Engineer: The target is a DUF2190 domain-containing protein from Tistrella mobilis. The site spans its short N-terminal helix and nearby strands and loops.

Target: MSMDLYHARNYASATALSHRQIVKWGAADYTVTGATAATDQSIGVVDYPHGSDAGGRVNVQLFGAGRVVYGGAVARGDPLCADAVGRAVKATPAAGARAWIIGYAEIAGVAGDEAPVFIQPQPFIGV

Starting nanobody: EVQLVESGGGLVQTGDSLRLSCAASGSISNIDIMAWFRQAPGKQRELVARVDSDGSTGYADFAKVRFTISRDTAKQTVYLQMSSLRPEDTAVYYCAVFTRRGLYWGQGTQVTVSS

The predicted pose of the binder on its target:
């Protein structure tokens, strides 16, 4: 009877992390750090309103209905990757190049908007 | 390094059942979550179902009545039992595994449901 795709785990944070920040695996096992580029293999989104200091712990949503903060203009349906500070921006990889996306935008928005996204980390190949 | 091989896809009729399998090999001691995604032509890839190492499952709304995900931990194999198949279920189905070190994908298996 599991009808909720929400899946989250607790990790050590290699750096200070904010609520709704997109993260990637850190260098050490069981550690995450901020994703800072479309080429980073993003694994999830911080779901921890306090955020964390470096060396602290953080809850990261890996799947399901979640939220991100937009880092720029986004249209509904855009593939979303991390910008330099872990906000969600439209992924625009060159043809044949791989971006790692956290999901697809459910609503249009602008930089600073907190917006829904179904979190489903996956590769996205430019066309 | 994890390698994934999907099987079980094919052409079936509306109302049929089909069972997909995905066998993981390589560095498989740290597989945490196994999942199925699908992608129809011209559509975004979407999560179908996931199962974690303790057997807890989750399903997308479209799948939760008609599909069942299961996992054989001894073989590190994940299954997707699909029933009451509809033409809308036509897609390439991809296996994915989440480990503590990476996210790995299979090559996909085609499922085609004819009316």
């Amino acid at each position: 009877m599991s009808m909720d795709l929400y899946h989250a785990r607790n990790y050590a944070s290699a750096t200070a992390l904010s609520h709704r920040q997109i993260v990637k695996w850190g260098a050490a096992d069981y550690t995450v750090t901020g994703a800072t580029a479309a080429t980073d293999q993003s694994i999830g989104v911080v779901d921890y309103p306090h955020g964390s200091d470096a060396g602290g712990r953080v809850n990261v949503q890996l799947f399901g209905a979640g939220r991100v903060v937009y880092g720029g203009a986004v249209a509904r349906g855009d593939p979303l990757c991390a910008d330099a500070v872990g906000r969600a921006v439209k992924a625009t990889p060159a043809a044949g190049a791989r971006a790692w996306i956290i999901g697809y935008a459910e609503i249009a928005g602008v930089a600073g908007d907190e917006a829904p996204v179904f979190i489903q980390p996956q590769p996205f190949i430019g066309v | 390094e994890v390698q994934l091989v999907e099987s079980g896809g094919g052409l079936v009729q509306t109302g049929d059942s089909l069972r997909l399998s995905c066998a993981a090999s390589g560095s498989i001691s740290n597989i945490d979550i196994m999942a199925w995604f699908r992608q129809a032509p011209g559509k975004q890839r979407e999560l179908v179902a996931r199962v974690d190492s303790d057997g807890s499952t989750g399903y997308a709304d479209f799948a939760k009545v008609r599909f069942t995900i299961s996992r054989d931990t001894a073989k590190q194999t994940v299954y997707l039992q699909m029933s009451s198949l509809r033409p809308e279920d036509t897609a390439v189905y991809y296996c994915a595994v989440f480990t503590r070190r990476g996210l790995y994908w299979g090559q996909g298996t085609q499922v085609t449901v004819s009316s």

Numbering is sequential along each chain. What lies behind the comparisons?

Analyst: Every effect is computed from the interface of a predicted structure, and nothing is measured. Each design is compared with the reference, the best one so far.

Engineer: What do T99->S and G102->N do in the binder's CDR3?

Analyst: The starting nanobody cannot be placed reliably, so the old contacts are unknown. Predicted binding is reduced, and no dependable pose emerges to explain why.

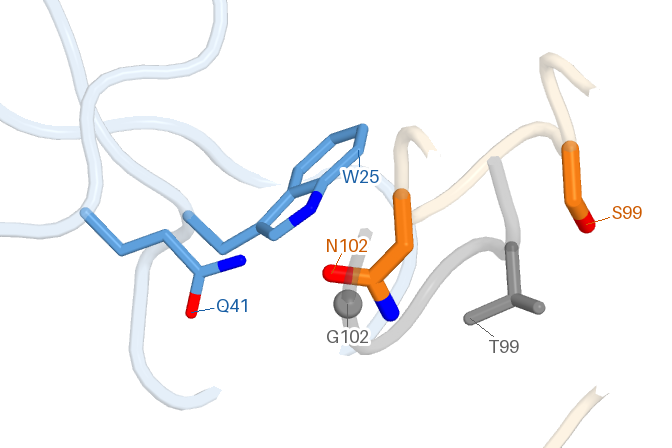
T99->S and G102->N with target W25 and Q41; old side chains are gray, new ones orange and target residues blue. Each close-up shows one of several predicted models, with close polar atoms joined by dashes; the text counts only contacts that most of the models share.

Engineer: And T99->S with L103->V?

Analyst: Again the old contacts are unknown. This design scores below the start and is also unsettled. Both pairs share S99, but neither isolates it.

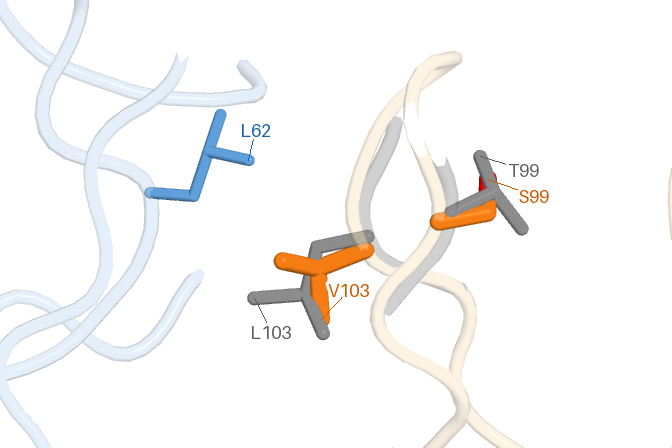
T99->S and L103->V with target L62.

Engineer: What about R50->G in CDR2 with R100->T in CDR3?

Analyst: Neither arginine has trustworthy contacts. The pair is predicted to boost binding and becomes the reference. A pose emerges, with T100 against target Y30 and G50 grazing target L5. Shedding bulk or positive charge may help, at either position.

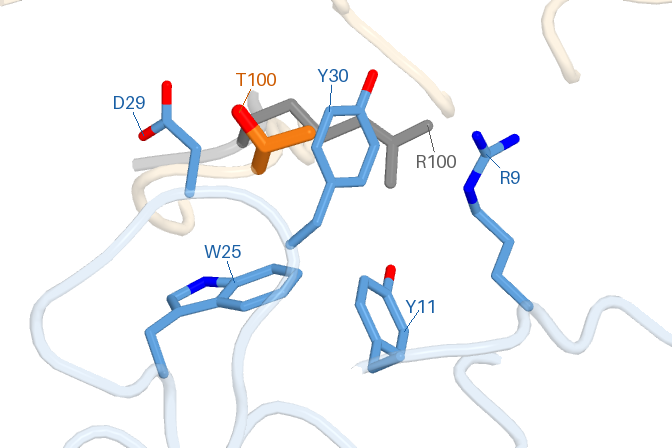
R100->T with target R9, W25, D29 and Y30.

Engineer: F98 rests on target F63 and P121. What does F98->K do?

Analyst: Predicted affinity is far lower, and the pose becomes uncertain. Lysine probably cannot replace an aromatic ring on this nonpolar patch, where burying a charge is costly.

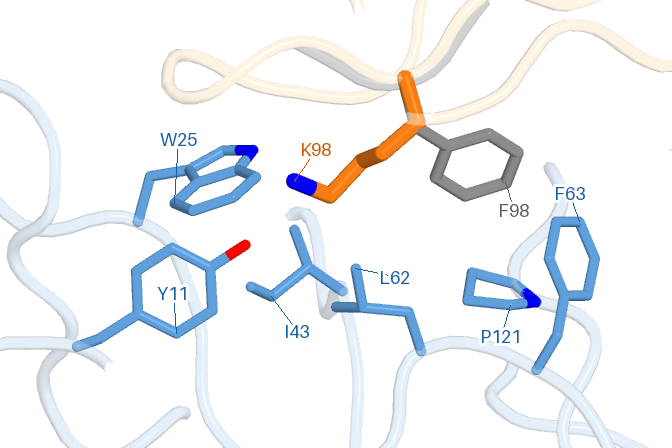
F98->K with target W25, F63 and P121.

Engineer: L103 lies against target W100 and P121, and its backbone hydrogen-bonds to target Q41. What about L103->Q?

Analyst: Predicted binding is improved, so Q103 is kept. It touches all three residues and hydrogen-bonds to the backbone of target S42, suggesting room for a polar tip. Framework Q44 and L47 also gain bonds to target G77 and Q120, though some other contacts go.

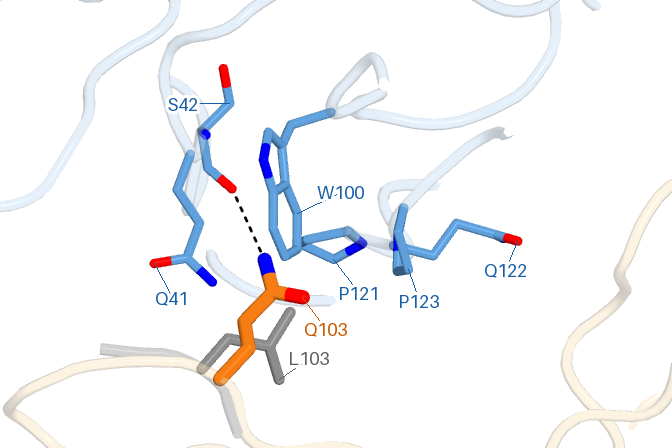
L103->Q with target Q41, S42, W100 and P121.

Engineer: What if Q103->M replaces that partner of target S42?

Analyst: Predicted binding is essentially unchanged, and glutamine stays. Methionine loses the S42 bond but adds target I43, while binder Y59 gains a backbone bond with target S2. These gains may offset the lost hydrogen bonds.

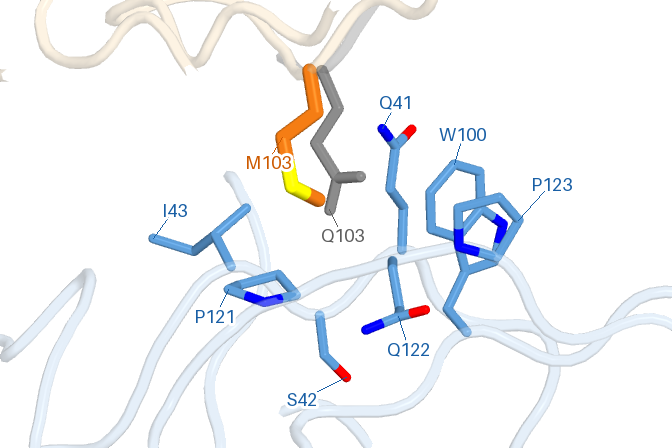
Q103->M with target S42, I43, W100 and P121.

Engineer: G102 only brushes target W25. How does G102->T fare?

Analyst: It scores above the reference and replaces it. Threonine hydrogen-bonds to target Q41, and the backbone of binder T100 now bonds to target W25. A hydroxyl on a branched side chain plausibly both anchors and stiffens the loop.

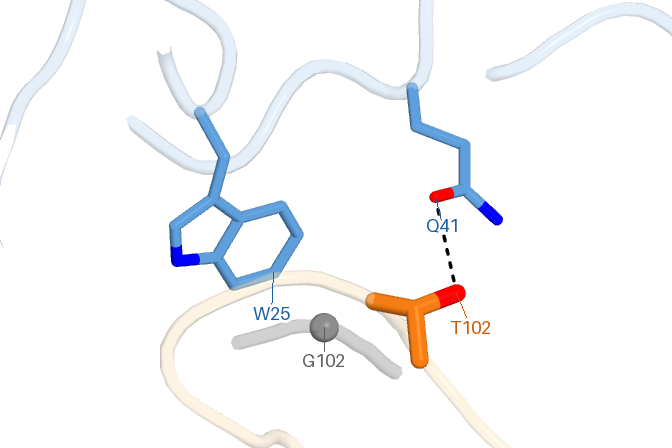
G102->T with target W25 and Q41.

Engineer: In CDR1, I33 contacts target H7 and F63, while S53 in CDR2 skims target R9. What about I33->A with S53->G?

Analyst: The pair is predicted to diminish binding sharply, leaving no reliable placement. Alanine may expose the target's F63, or glycine may loosen CDR2; the effects cannot be separated.

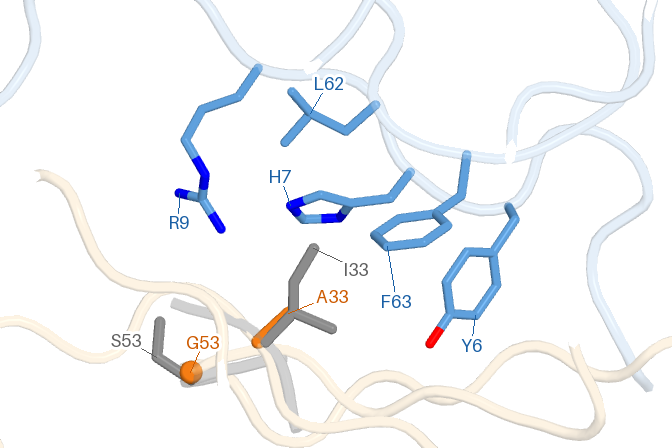
I33->A and S53->G with target H7, R9 and F63.

Engineer: And D52->T, T100->S, R101->V and Q103->Y together?

Analyst: Beforehand, D52 touches target H7, and T100 engages target W25, D29 and Y30. R101 bonds to target A27 and forms a salt bridge with D29, while Q103 meets target W25, S42 and W100. Predicted binding is reduced. S100 and Y103 find bonds to target Y11 and I43, but valine cannot keep the salt bridge, and framework bonds to target Q120 and Q122 disappear. The losses may outweigh the gains.

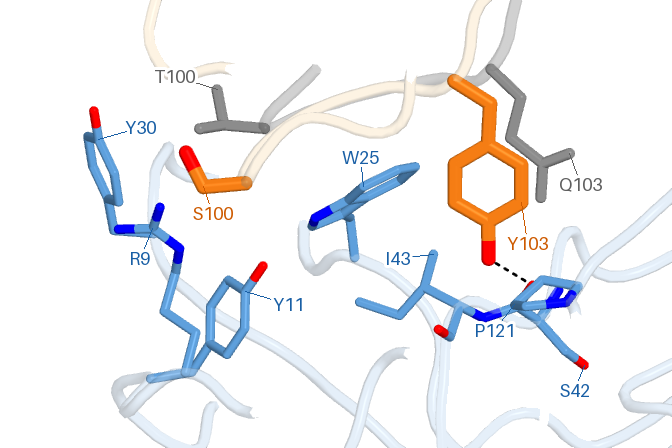
Q103->Y and T100->S with target Y11, W25, Y30 and I43.

Engineer: G50 now has no steady contact. What does the reversal G50->R do?

Analyst: It scores far below the reference, and the nanobody has no clear pose. Arginine may not fit among its present neighbours, though no contacts show why.

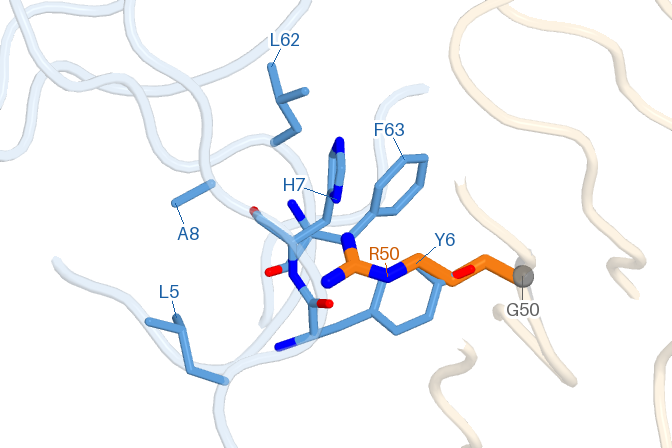
G50->R with target L5, Y6, H7 and F63.

Engineer: D32 forms a salt bridge with target R9. What about D32->N, plus G50->N at that free glycine?

Analyst: Predicted affinity is much lower, and the placement is unreliable. Neutralizing D32 would remove the charge pair, but asparagine at 50 could also be responsible.

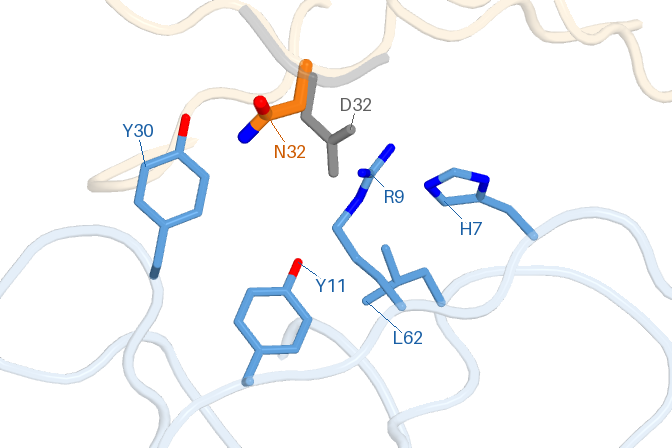
D32->N with target H7, R9 and Y30.

Engineer: Q103 sits on target W25 and W100 and bonds to the S42 backbone. What does Q103->E do?

Analyst: Predicted binding is greatly reduced, with no settled pose. Since neutral leucine, glutamine and methionine are accommodated, the likely problem is negative charge beside aromatic rings and backbone carbonyls.

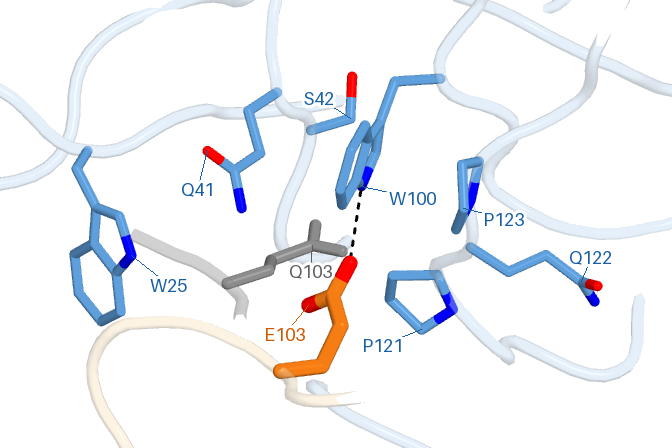
Q103->E with target W25, S42 and W100.

Engineer: And G50->D, where glycine still has no steady partner?

Analyst: It is predicted to diminish binding severely. The nanobody adopts another pose, with D50 hydrogen-bonding to target Y48 and pairing with target R57. Aspartate seems poorly suited to the earlier site, and a new salt bridge elsewhere does not compensate.

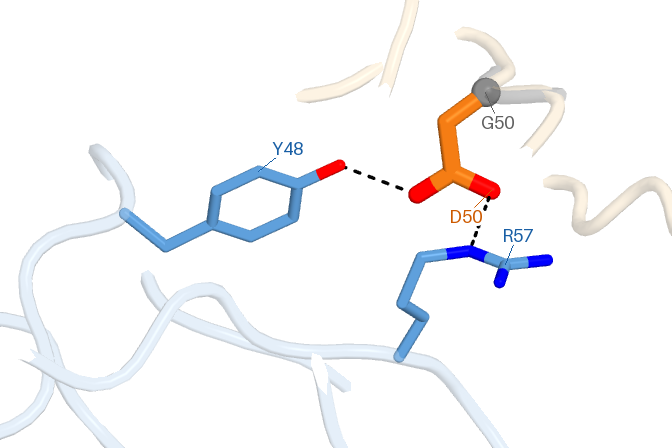
G50->D with target Y48 and R57, the old binder overlaid on the new pose.

Engineer: What about D52->L, Y59->T, T100->L and T102->S?

Analyst: In the reference, D52 meets target H7, Y59 grazes target S2, T100 engages target W25, D29 and Y30, and T102 bonds to target Q41. Predicted affinity is higher, and all four carry forward. L52 lies on target H7, and L100 on target R9 and Y30, keeping its backbone bond to W25. T59 makes only glancing contact, and S102 loses the Q41 bond. Leucines may suit those ring surfaces, but no mutation is isolated.

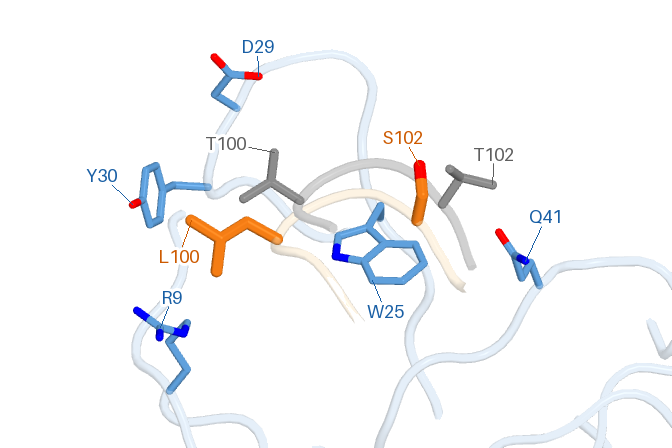
T100->L and T102->S with target R9, W25, Y30 and Q41.

Engineer: With L52 on target H7 and R101 paired with target D29, what do L52->F and R101->K do?

Analyst: The design scores below the reference. F52 adds target F63 and K101 keeps the salt bridge, so their contacts do not explain it. Losses elsewhere, including binder R45's backbone bond to target Y104, may contribute.

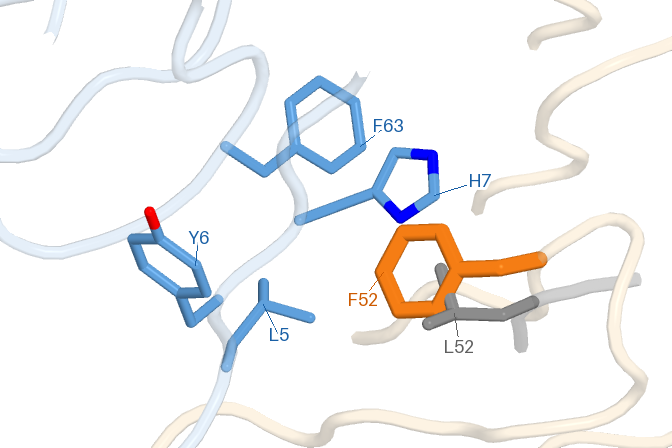
L52->F with target H7 and F63.

Engineer: G50 now lightly touches target L5, and S102 target W25. What about G50->R with S102->T?

Analyst: Predicted binding is greatly improved, making this the reference. R50 lies along target L5 and hydrogen-bonds to the backbone of D4, L5 and Y6, while T102 regains target Q41. Arginine's several donors suit a run of carbonyls. The earlier G50->R design also has T102, so the different response points to the changes at binder positions 52, 59 and 100.

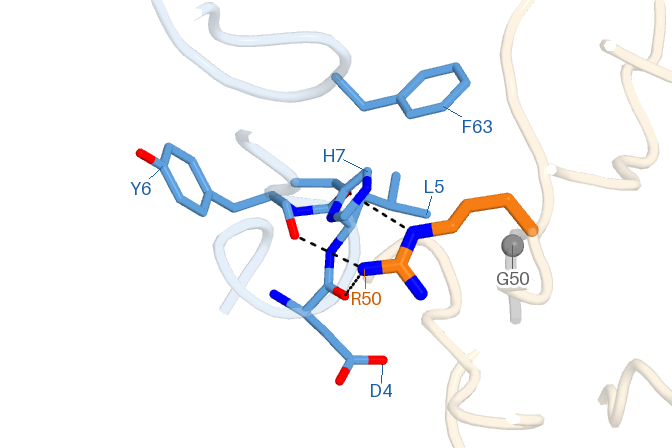
G50->R with target D4, L5 and Y6.

Engineer: What do I33->F, T59->I, R101->Y and T102->I do together?

Analyst: I33 covers target F63, T59's backbone bonds to target D4, R101 holds target A27 and D29, and T102 bonds to target Q41. Predicted affinity is far lower. F33 adds target H7 and Y101 hydrogen-bonds to target D29, but the salt bridge and the bonds those positions made to target D4, A27 and Q41 vanish. Extra bulk apparently cannot replace these polar links.

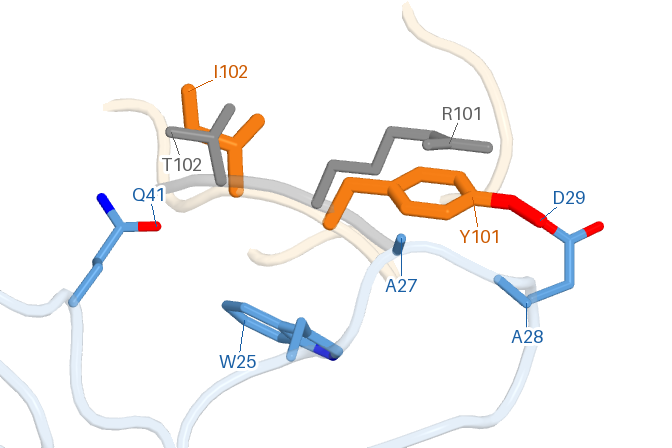
R101->Y and T102->I with target A27, D29 and Q41.

Engineer: L52 contacts target H7, and T102 target Q41. What about L52->D with T102->G?

Analyst: This scores far below the reference. Neither new residue holds a contact, and binder R50 loses its grip on target L5. Aspartate might divert the nearby arginine, which would fit the earlier R50 designs carrying D52, but the lost threonine may matter too.

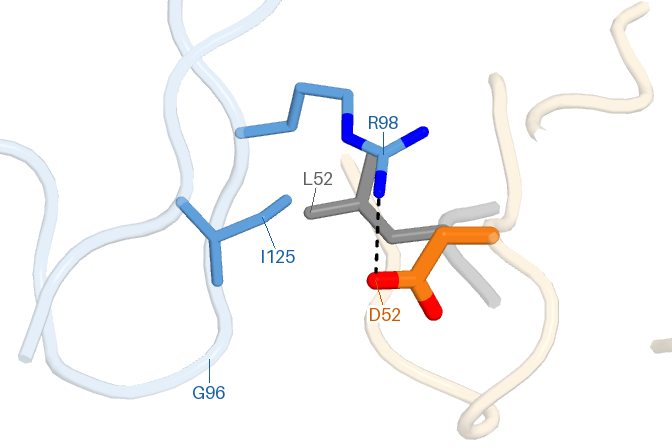
L52->D with target G96, R98 and I125, the old binder overlaid on the new pose.

Engineer: Which design is best overall?

Analyst: The one from G50->R with S102->T, whose predicted binding is far above the start's, with a confidently modelled interface. Its net mutations are D52->L, Y59->T, R100->L, G102->T and L103->Q.

Final sequence: EVQLVESGGGLVQTGDSLRLSCAASGSISNIDIMAWFRQAPGKQRELVARVLSDGSTGTADFAKVRFTISRDTAKQTVYLQMSSLRPEDTAVYYCAVFTLRTQYWGQGTQVTVSS

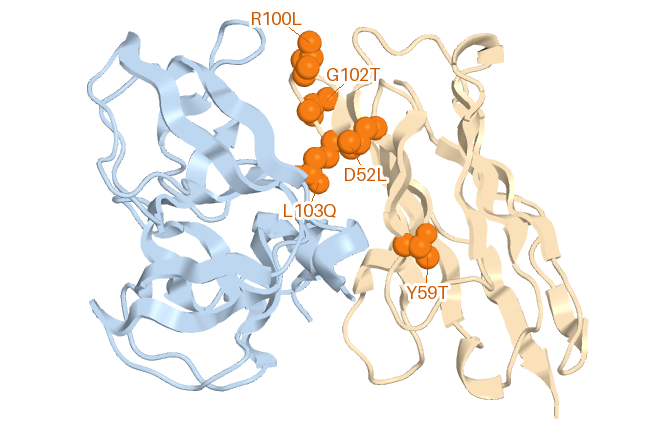
The final complex, target pale blue and binder pale orange, with side chains that differ from the start as orange spheres.

Engineer: What does this target want from a binder?

Analyst: The predictions favor a nonpolar centre, with binder F98, I33 and L47 around target F63, and framework F37, R45 and W105 against target Q122. Around it they favor matched polar groups: acidic D32 for target R9, arginine at 101 for target D29 and A27, and threonine at 102 for target Q41. Binder position 103 suits neutral glutamine or methionine. Arginine at 50 grips the target's N-terminal backbone, but is favored here only alongside L52, T59 and L100.

They disfavor lysine at 98 and acids at 50 or 103. Less certainly, because the mutations come in groups, they argue against shrinking I33, removing either salt bridge, or combining R50 with D52.